Mutating a nanobody against a DUF2750 domain-containing protein

The target is a DUF2750 domain-containing protein from Alteromonadaceae.

Target sequence: MTNKNDVIAQSDPQSRYLFFMQSAVDHQEIWILNDSDGCVMFNTDDEDCVPVWPSQEHAQAWAVDEWQDCEAKSIELKVWLERWTRGLEGDELAVVVFPNIEQEGYVMDPEELDAALRKKMNKQQSR

Starting nanobody, numbered sequentially along the chain: QVQLQESGGGLVQAGGSLRLSCAAAGRTSSTYRMGWFRQAPGKEREFVGTMRSSSGKTYYADSVKGRFIISRDNAKNTVYLQMNSLKPEDTAVYYCAARKFFYDEPEPDYYWGQGTQVTVSS

The two are predicted to dock like this:
Amino acid sequence: MTNKNDVIAQSDPQSRYLFFMQSAVDHQEIWILNDSDGCVMFNTDDEDCVPVWPSQEHAQAWAVDEWQDCEAKSIELKVWLERWTRGLEGDELAVVVFPNIEQEGYVMDPEELDAALRKKMNKQQSR
Amino acid sequence: QVQLQESGGGLVQAGGSLRLSCAAAGRTSSTYRMGWFRQAPGKEREFVGTMRSSSGKTYYADSVKGRFIISRDNAKNTVYLQMNSLKPEDTAVYYCAARKFFYDEPEPDYYWGQGTQVTVSS
Repeated sequence: MTNKNDVIAQSDPQSRYLFFMQSAVDHQEIWILNDSDGCVMFNTDDEDCVPVWPSQEHAQAWAVDEWQDCEAKSIELKVWLERWTRGLEGDELAVVVFPNIEQEGYVMDPEELDAALRKKMNKQQSR
Repeated sequence: QVQLQESGGGLVQAGGSLRLSCAAAGRTSSTYRMGWFRQAPGKEREFVGTMRSSSGKTYYADSVKGRFIISRDNAKNTVYLQMNSLKPEDTAVYYCAARKFFYDEPEPDYYWGQGTQVTVSS
């Protein structure tokens, strides 16, 4: 894989985080991997984490092995902020942002991610 | 689609023990949090306990803490509820539940088993 998306996916966690934040606000969406039964989750640092990605392609690349029957799904940023933050918090789930193939990435509390997204949106807002 | 099958319910004397099993069939994935609920006649369904999918950490309602133990066998995709020091007030239909982590709707989303009756006589 030598395309542009593979370059960012192989970058350091901070670069992936910044790319995710920009993409989420630009496109007003967050991508997860899921099936009809719910979103994908994995253990990072002894926490149950929901991985999130900036695009369909990045999320879909994870539909291998135990997740081969899952599909990338977009969540509208509005729905994320109104419902997913509180739902994840209530279920004591963390978020891992744009993990690499070794499942490494910034692990954030849902409230931390929520606040960061709102801050990013406010800086871009000219409406 | 996950399908949940409870077993192990029955009649037991107060102070006794019983072990419930919940097997998940169909699509078997670590994307669920398995848990136990119960419903006594004329009462609302209440939470009993749950186990995190990844870490296996358990959480219990205060009314059963110290008496009930949740465990799992990942190879069989089965979660157990060991109920010790049973009391008449533990009499209820016990439900296995799989928590779906999807928040587009305001209500929590679960798959439910059919339930198994536990009756504790004095």

Every structure and every effect on binding below is a computed prediction, not a measurement.

The first variant adds S54G and K100G to the starting nanobody, the initial working design, and is predicted to show parity in affinity with it. In the binder's CDR2, Ser54 rests against target Asn43 and hydrogen-bonds to Asp48, while in CDR3, Lys100 lies against target Asp37. The glycines only graze these residues, but the backbone of binder Ser55 gains a hydrogen bond to target Asp48, which may compensate. Neither mutation is kept.

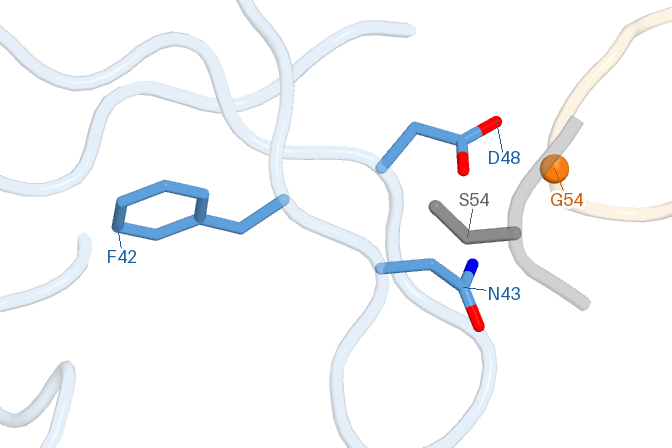
S54G beside target Phe42, Asn43 and Asp48, with the old side chain gray, the new one orange and target residues blue. Throughout, dashed lines are the polar contacts of just the one model drawn; only those that persist from model to model count as bonds in the text.

Carrying R27H and R52K, the binder is essentially unchanged in predicted binding. Its CDR1 Arg27 loses a salt bridge to target Asp35, and its Arg52 loses a salt bridge and hydrogen bond to target Glu92. The replacements hardly reach the target, which suggests that neither charge pair is essential. The working design stays as it is.

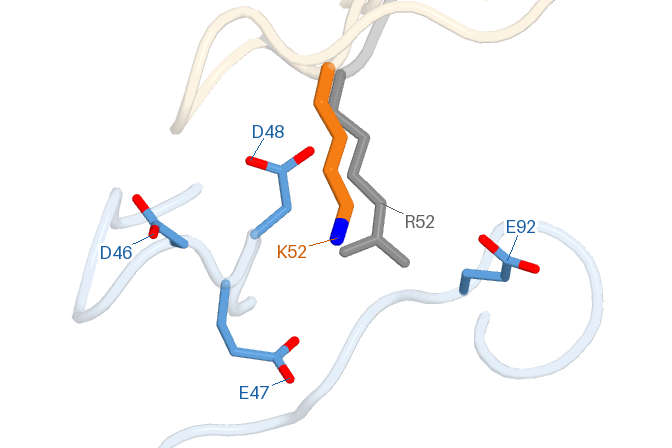
R52K with target Asp46, Glu47, Asp48 and Glu92.

The computed verdict on S30P with S55G is roughly unchanged binding. Neither binder serine has a stable partner beforehand. Pro30 brings its nonpolar ring against target Trp67, to no evident benefit, and Gly55 stays free. The pair is set aside.

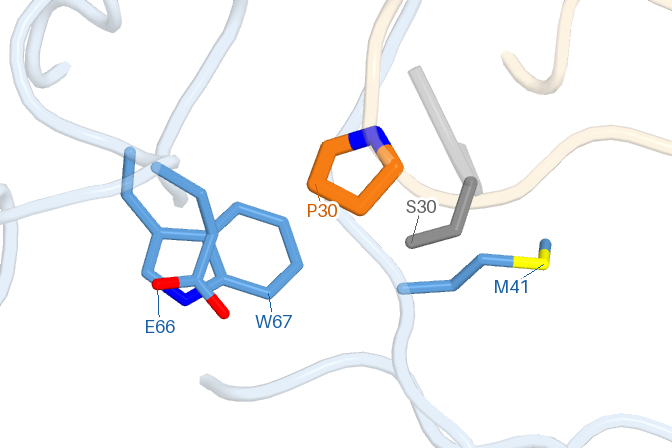
S30P near target Met41, Glu66 and Trp67.

After R52F and R99A, the binder is expected to lose affinity relative to the working design. The mutations remove its salt bridges to target Glu92 and Asp91, and the variant cannot be placed reliably on the target. Since the Glu92 bridge was dispensable with Lys52, the likelier causes are the loss of CDR3 Arg99 or a poor fit of the phenyl ring. Both mutations are dropped.

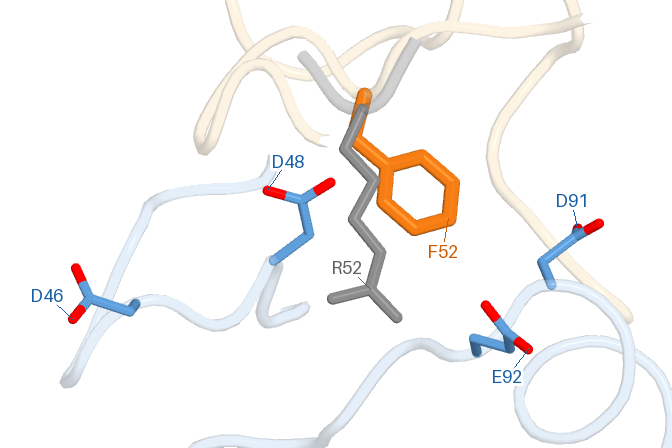
R52F laid onto the earlier design's pose, with target Asp48, Asp91 and Glu92.

With R52I and S54T, the binder is about level with the working design in modelled binding. Its Ile52 touches target Glu92 without pairing charges, and its Thr54 leans on target Asp48 without the serine's hydrogen bonds. Position 52 again seems able to do without a positive charge. Nothing is carried forward.

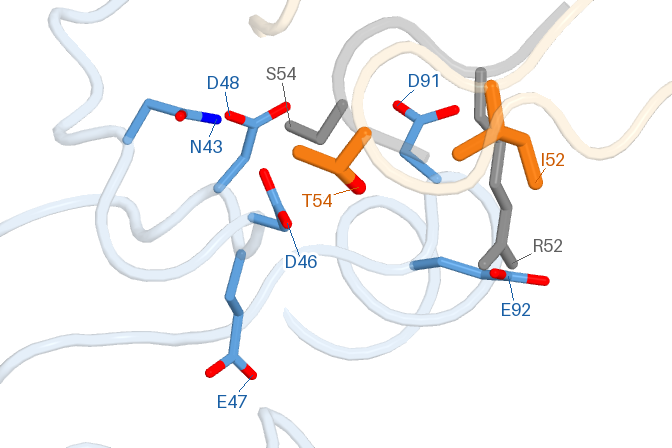
S54T and R52I near target Asn43, Asp48 and Glu92, with the old binder laid onto the new pose.

For Y32R with F101L, the predicted verdict is little change in binding. Binder position 32 trades a hydrogen bond to target Asp37 for a salt bridge to Asp35, and binder Arg27 settles against target Trp67. Leu101 keeps the phenylalanine's backbone hydrogen bond to target Cys39 and its packing with Met41 and Leu93, though not with Asp91. Another hydrophobic side chain can apparently serve here, but the variant is not adopted.

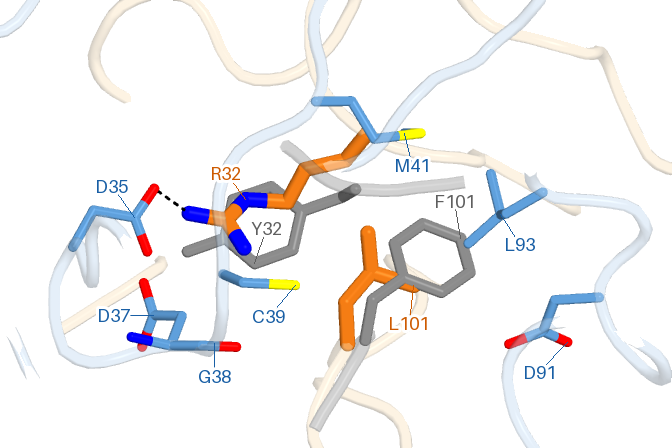
F101L and Y32R with target Asp35, Asp37, Cys39, Met41 and Leu93.

After S53N and F102Y, the binder shows a predicted gain in affinity over the working design. Its Asn53 packs against target Met41, which the serine only brushed. Its Tyr102 keeps the ring's contacts with target Lys73 and Trp84 and adds a hydrogen bond to Lys73. Elsewhere, binder Val2 engages target Asp37 as binder Tyr32 loses its hydrogen bond there, and binder Arg27 bonds to the target Glu66 backbone. Either mutation could be responsible, and both enter the working design.

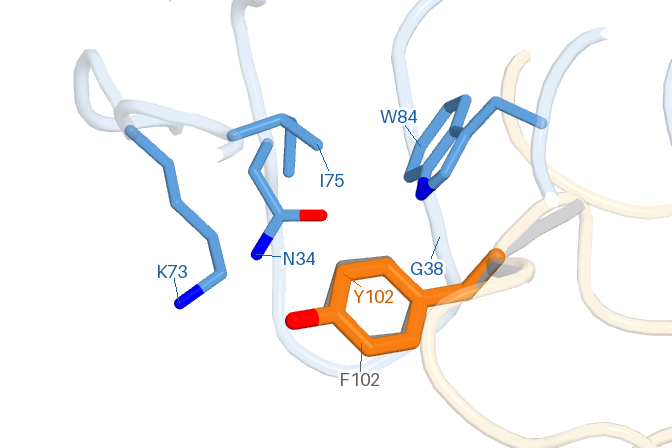
F102Y beside target Lys73, Ile75 and Trp84.

Carrying K100E and Y102F, the binder is severely impaired in predicted binding, and no dependable complex emerges. Phe102 lacks the hydroxyl available to target Lys73, but it merely restores the starting residue. Glu100 is the stronger suspect, since it puts a negative charge where the lysine lay against target Asp37. Repulsion would also explain why neutral glycine was tolerated there. The working design keeps Lys100 and Tyr102.

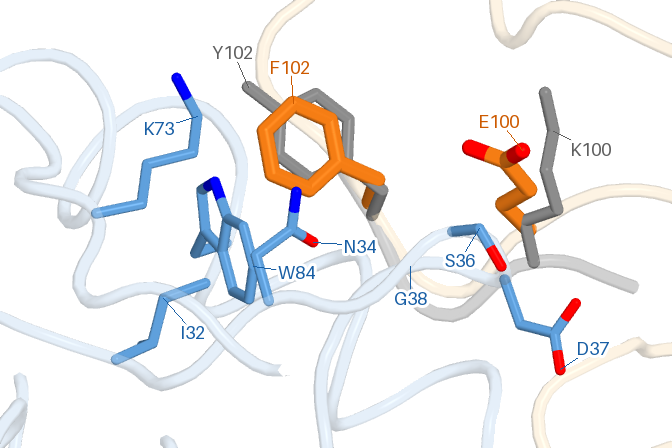
Y102F and K100E with target Asp37, Gly38, Lys73 and Trp84.

The modelled verdict on S54Y with D109N is improved binding. Binder Tyr54 retains the serine's backbone hydrogen bond to target Asp48, spreads its ring across Met41, Phe42, Asn43, Glu47 and Asp48, and bonds to the Met41 backbone. Binder Asp109 had no lasting contact, whereas neutral Asn109 bonds to the backbone of target Asp37. In CDR1, Thr28 and Ser29 gain hydrogen bonds to target Asp35, and Ser29 also to Glu66, while the recent contacts of binder Val2 and Arg27 lapse. Broader packing and less negative charge may both help. This becomes the working design.

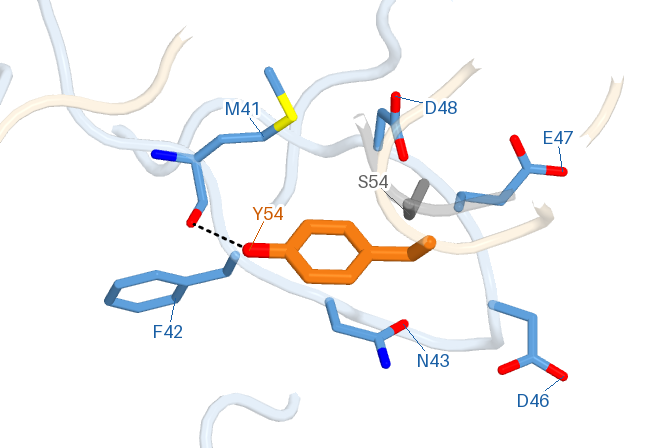
S54Y with target Met41, Phe42, Asn43, Glu47 and Asp48.

After F101Q and P106D, the binder is predicted to suffer a large loss in affinity. Its placement is too uncertain to read new contacts. Binder Phe101 sat against target Met41 and Leu93, a nonpolar patch that accepted leucine and plausibly suits a polar amide less well. Binder Pro106 only skimmed target Arg83, but its rigid ring may help shape CDR3. Neither mutation is retained.

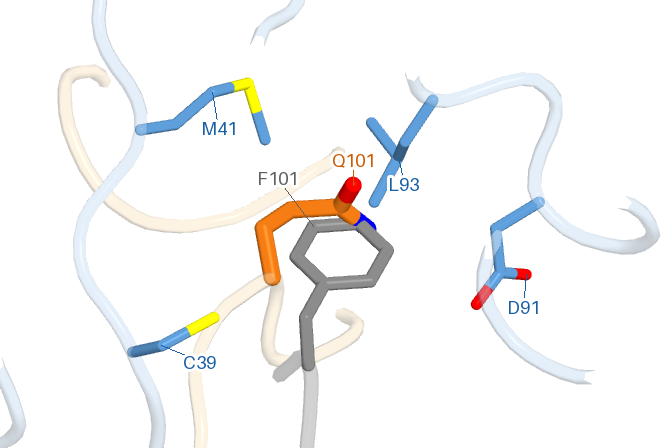
F101Q laid onto the earlier design's pose, with target Cys39, Met41, Asp91 and Leu93.

Bearing Y54I and R99Y, the binder falls far below the working design in computed binding. It gives up both the broad ring contact around target Met41 and Phe42 and the salt bridge to target Asp91, and no trustworthy pose results. Replacing binder Arg99 again accompanies a loss, although a second mutation again clouds the cause. The variant is discarded.

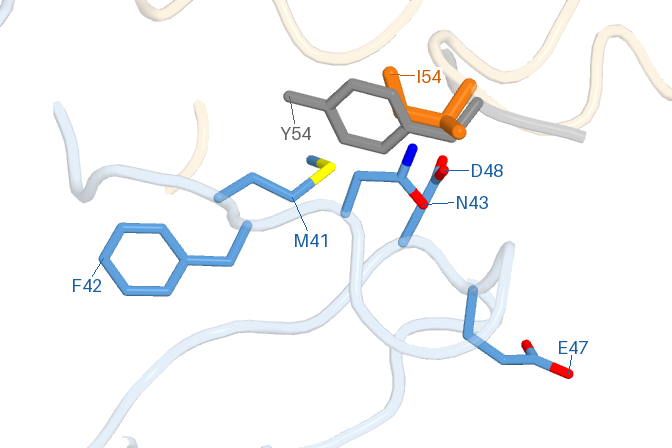
Y54I laid onto the earlier design's pose, with target Met41, Phe42, Asn43 and Asp48.

The predicted verdict on S29L with Y54D is sharply reduced binding. Binder Leu29 finds no steady partner where the serine bonded to target Asp35 and Glu66, and its neighbours Thr28 and Ser30 lose their bonds to Asp35 too. Binder Asp54 bonds to the target Asp48 backbone, but it sheds most of the tyrosine's packing and brings like charges together. New salt bridges from binder Arg27 to target Asp35 and Asp37 apparently cannot make up for this. The working design stands.

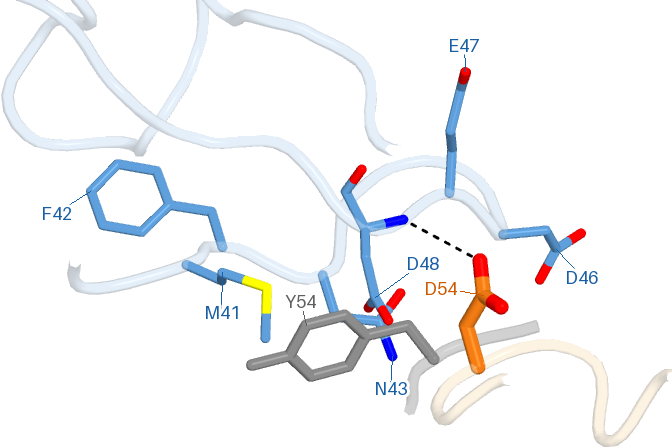
Y54D beside target Met41, Asp46, Glu47 and Asp48.

After R52P and D104S, the binder shows a steep drop in modelled affinity. Its Pro52 loses the arginine's contact with target Glu92, while its Ser104 preserves the aspartate's hydrogen bond to target Trp84. Binder Asn53 gains a bond to the target Asp91 backbone, but binder Thr28 and Ser29 lose theirs. Because other replacements of Arg52 were tolerated, proline's constraint on the backbone is a more plausible cause than the missing salt bridge, though the lost charge at 104 may also matter. Neither is kept.

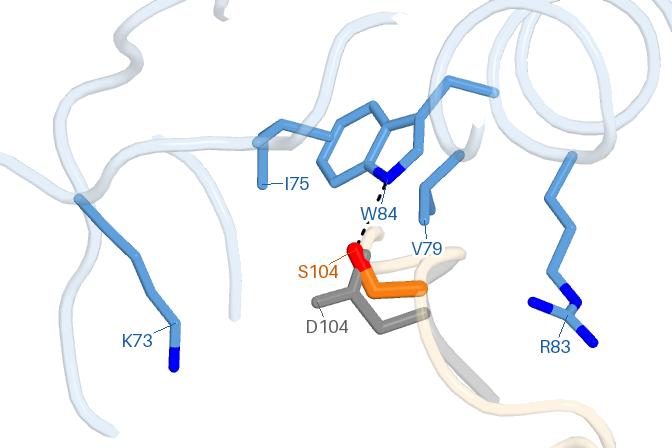
D104S with target Lys73, Arg83 and Trp84.

Carrying S30L and T31A, the binder is impaired in predicted binding. In the working design, its Ser30 hydrogen-bonds to target Asp35, and its Thr31 bonds to the backbone of target Cys39 and Met41 while resting on Val40 and Met41. Leu30 just grazes target Met41, Ala31 holds no stable contact, and binder Thr28 and Ser29 lose their bonds. Although binder Tyr32 and Arg33 gain contacts, this stretch of CDR1 seems better served by small hydroxyl side chains, and they stay.

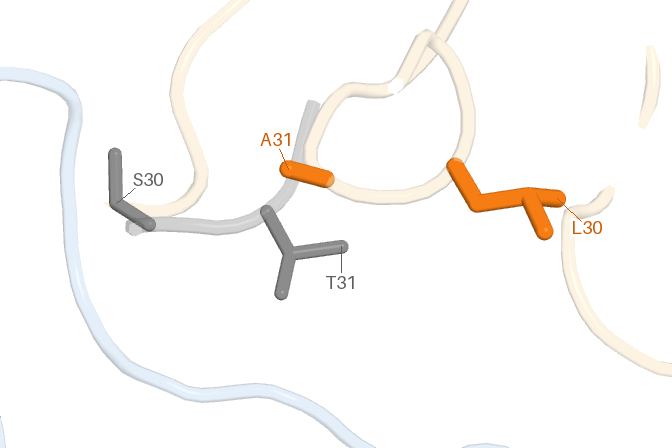
S30L and T31A, with the old binder laid onto the new pose and no target residue near enough to draw.

The computed verdict on R52T with Y102N is greatly improved binding. Binder Thr52 gives up the salt bridge to target Glu92 and scarcely meets Asp48. Binder Asn102 gives up the tyrosine's hydrogen bond and packing, making only glancing contact with target Asp37, Gly38, Lys73 and Trp84. These local contacts do not explain the gain. CDR1 also rearranges, which may contribute: Arg27 forms a salt bridge with target Asp35, Thr28 switches from Asp35 to target Glu66, and Ser29 loses its bonds. Both mutations join the working design.

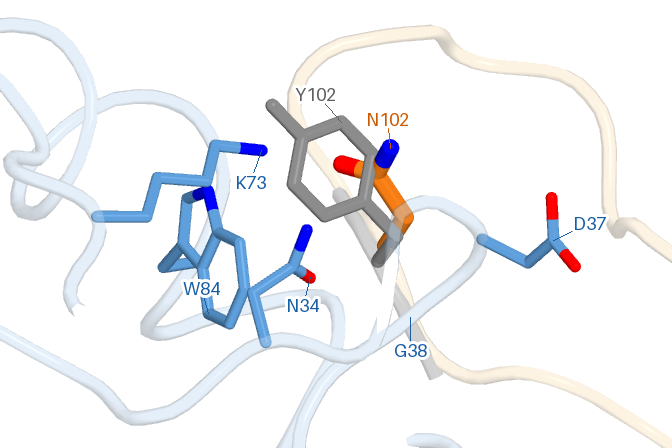
Y102N with target Asp37, Gly38, Lys73 and Trp84.

After Y54L and F101M, the binder is expected to lose affinity against the new working design. Its Leu54 still covers target Met41, Phe42 and Asn43 but no longer packs against Glu47 and Asp48. Its Met101 keeps target Cys39 and Met41 and adds a backbone bond to Asp37, yet leaves Asp91 and Leu93. Binder Tyr32 and Arg33 gain contacts while Thr28 and Ser30 lose some. The wider coverage of one or both aromatic rings probably matters, and both rings are retained.

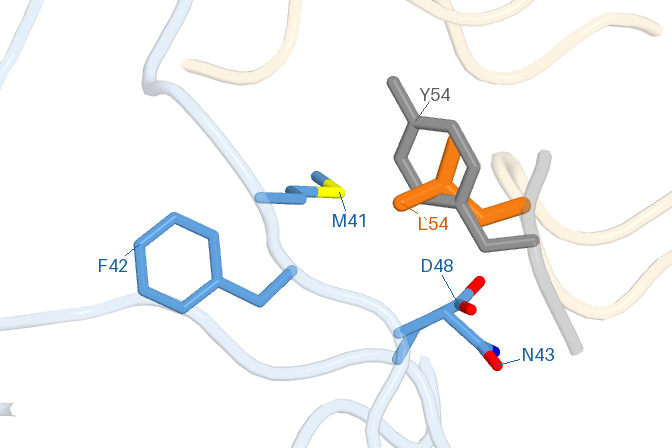
Y54L near target Met41, Phe42, Asn43 and Asp48, with the old binder laid onto the new pose.

With S55R and Y111D, the binder is about unchanged in predicted binding. In place of the serine's backbone bond to target Asp48, its Arg55 forms a salt bridge with target Glu47 and hydrogen bonds to the backbone of Asp45 and Asp46. Its Asp111, however, loses the tyrosine's hold on target Asp37, and its Lys100 loses a salt bridge to target Asp35. The gains and losses may cancel, and the variant is not taken up.

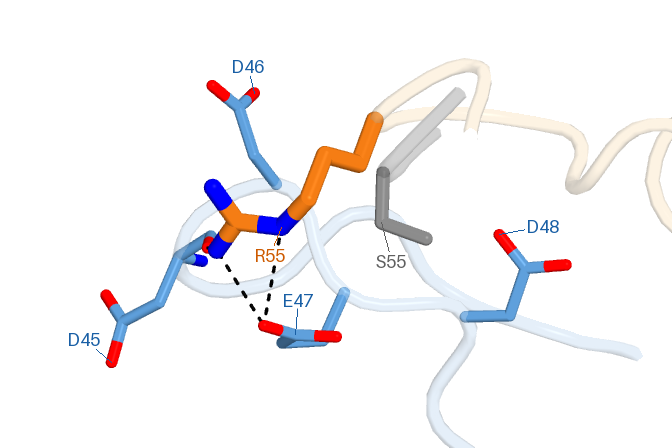
S55R beside target Asp45, Asp46, Glu47 and Asp48.

The best design overall carries R52T, S53N, S54Y, F102N and D109N relative to the start, and is predicted to bind far better, in a confidently modelled complex.

Final sequence: QVQLQESGGGLVQAGGSLRLSCAAAGRTSSTYRMGWFRQAPGKEREFVGTMTNYSGKTYYADSVKGRFIISRDNAKNTVYLQMNSLKPEDTAVYYCAARKFNYDEPEPNYYWGQGTQVTVSS

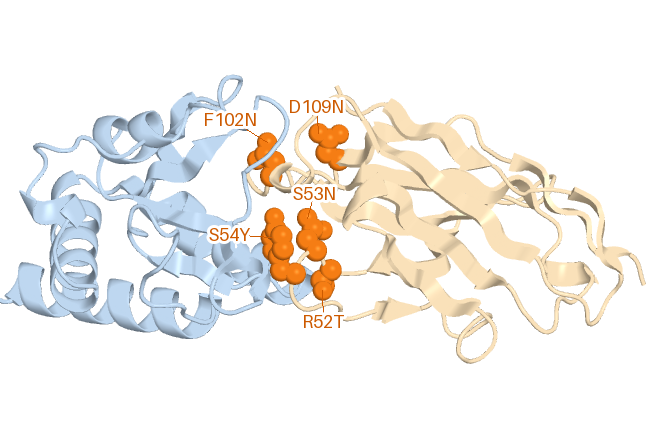
The final complex, with the target pale blue, the binder pale orange and side chains that differ from the start as orange spheres.

The predictions favor a binder that covers the nonpolar patches of this acidic surface with aromatic rings. Binder Tyr54 spans target Met41 to Asn43, Glu47 and Asp48. Binder Phe101 lies on target Met41 and Leu93 and pairs its backbone with Cys39, with leucine a tolerated alternative in the starting design. Binder Tyr103, never mutated, rests along the target helix from Arg83 to Asp91.

Around these rings, the models favor positive or neutral polar groups. Binder Arg27 and Lys100 pair with target Asp35, binder Arg33 with target Asp48, and binder Arg99 with target Asp91. Small hydroxyl side chains suit binder positions 28 to 31, and binder Asn109 and Tyr111 hydrogen-bond to target Asp37. The compact Thr52 and Asn102 do well together despite little direct contact. The acidic binder Asp104 has a positive partner in target Lys73.

The predictions argue against acidic side chains at binder positions 54 and 100, proline at 52, glutamine at 101, nonpolar replacements at 29 to 31, and giving up Tyr54 or Arg99. Because every variant pairs two mutations, each of these single-position preferences remains an inference.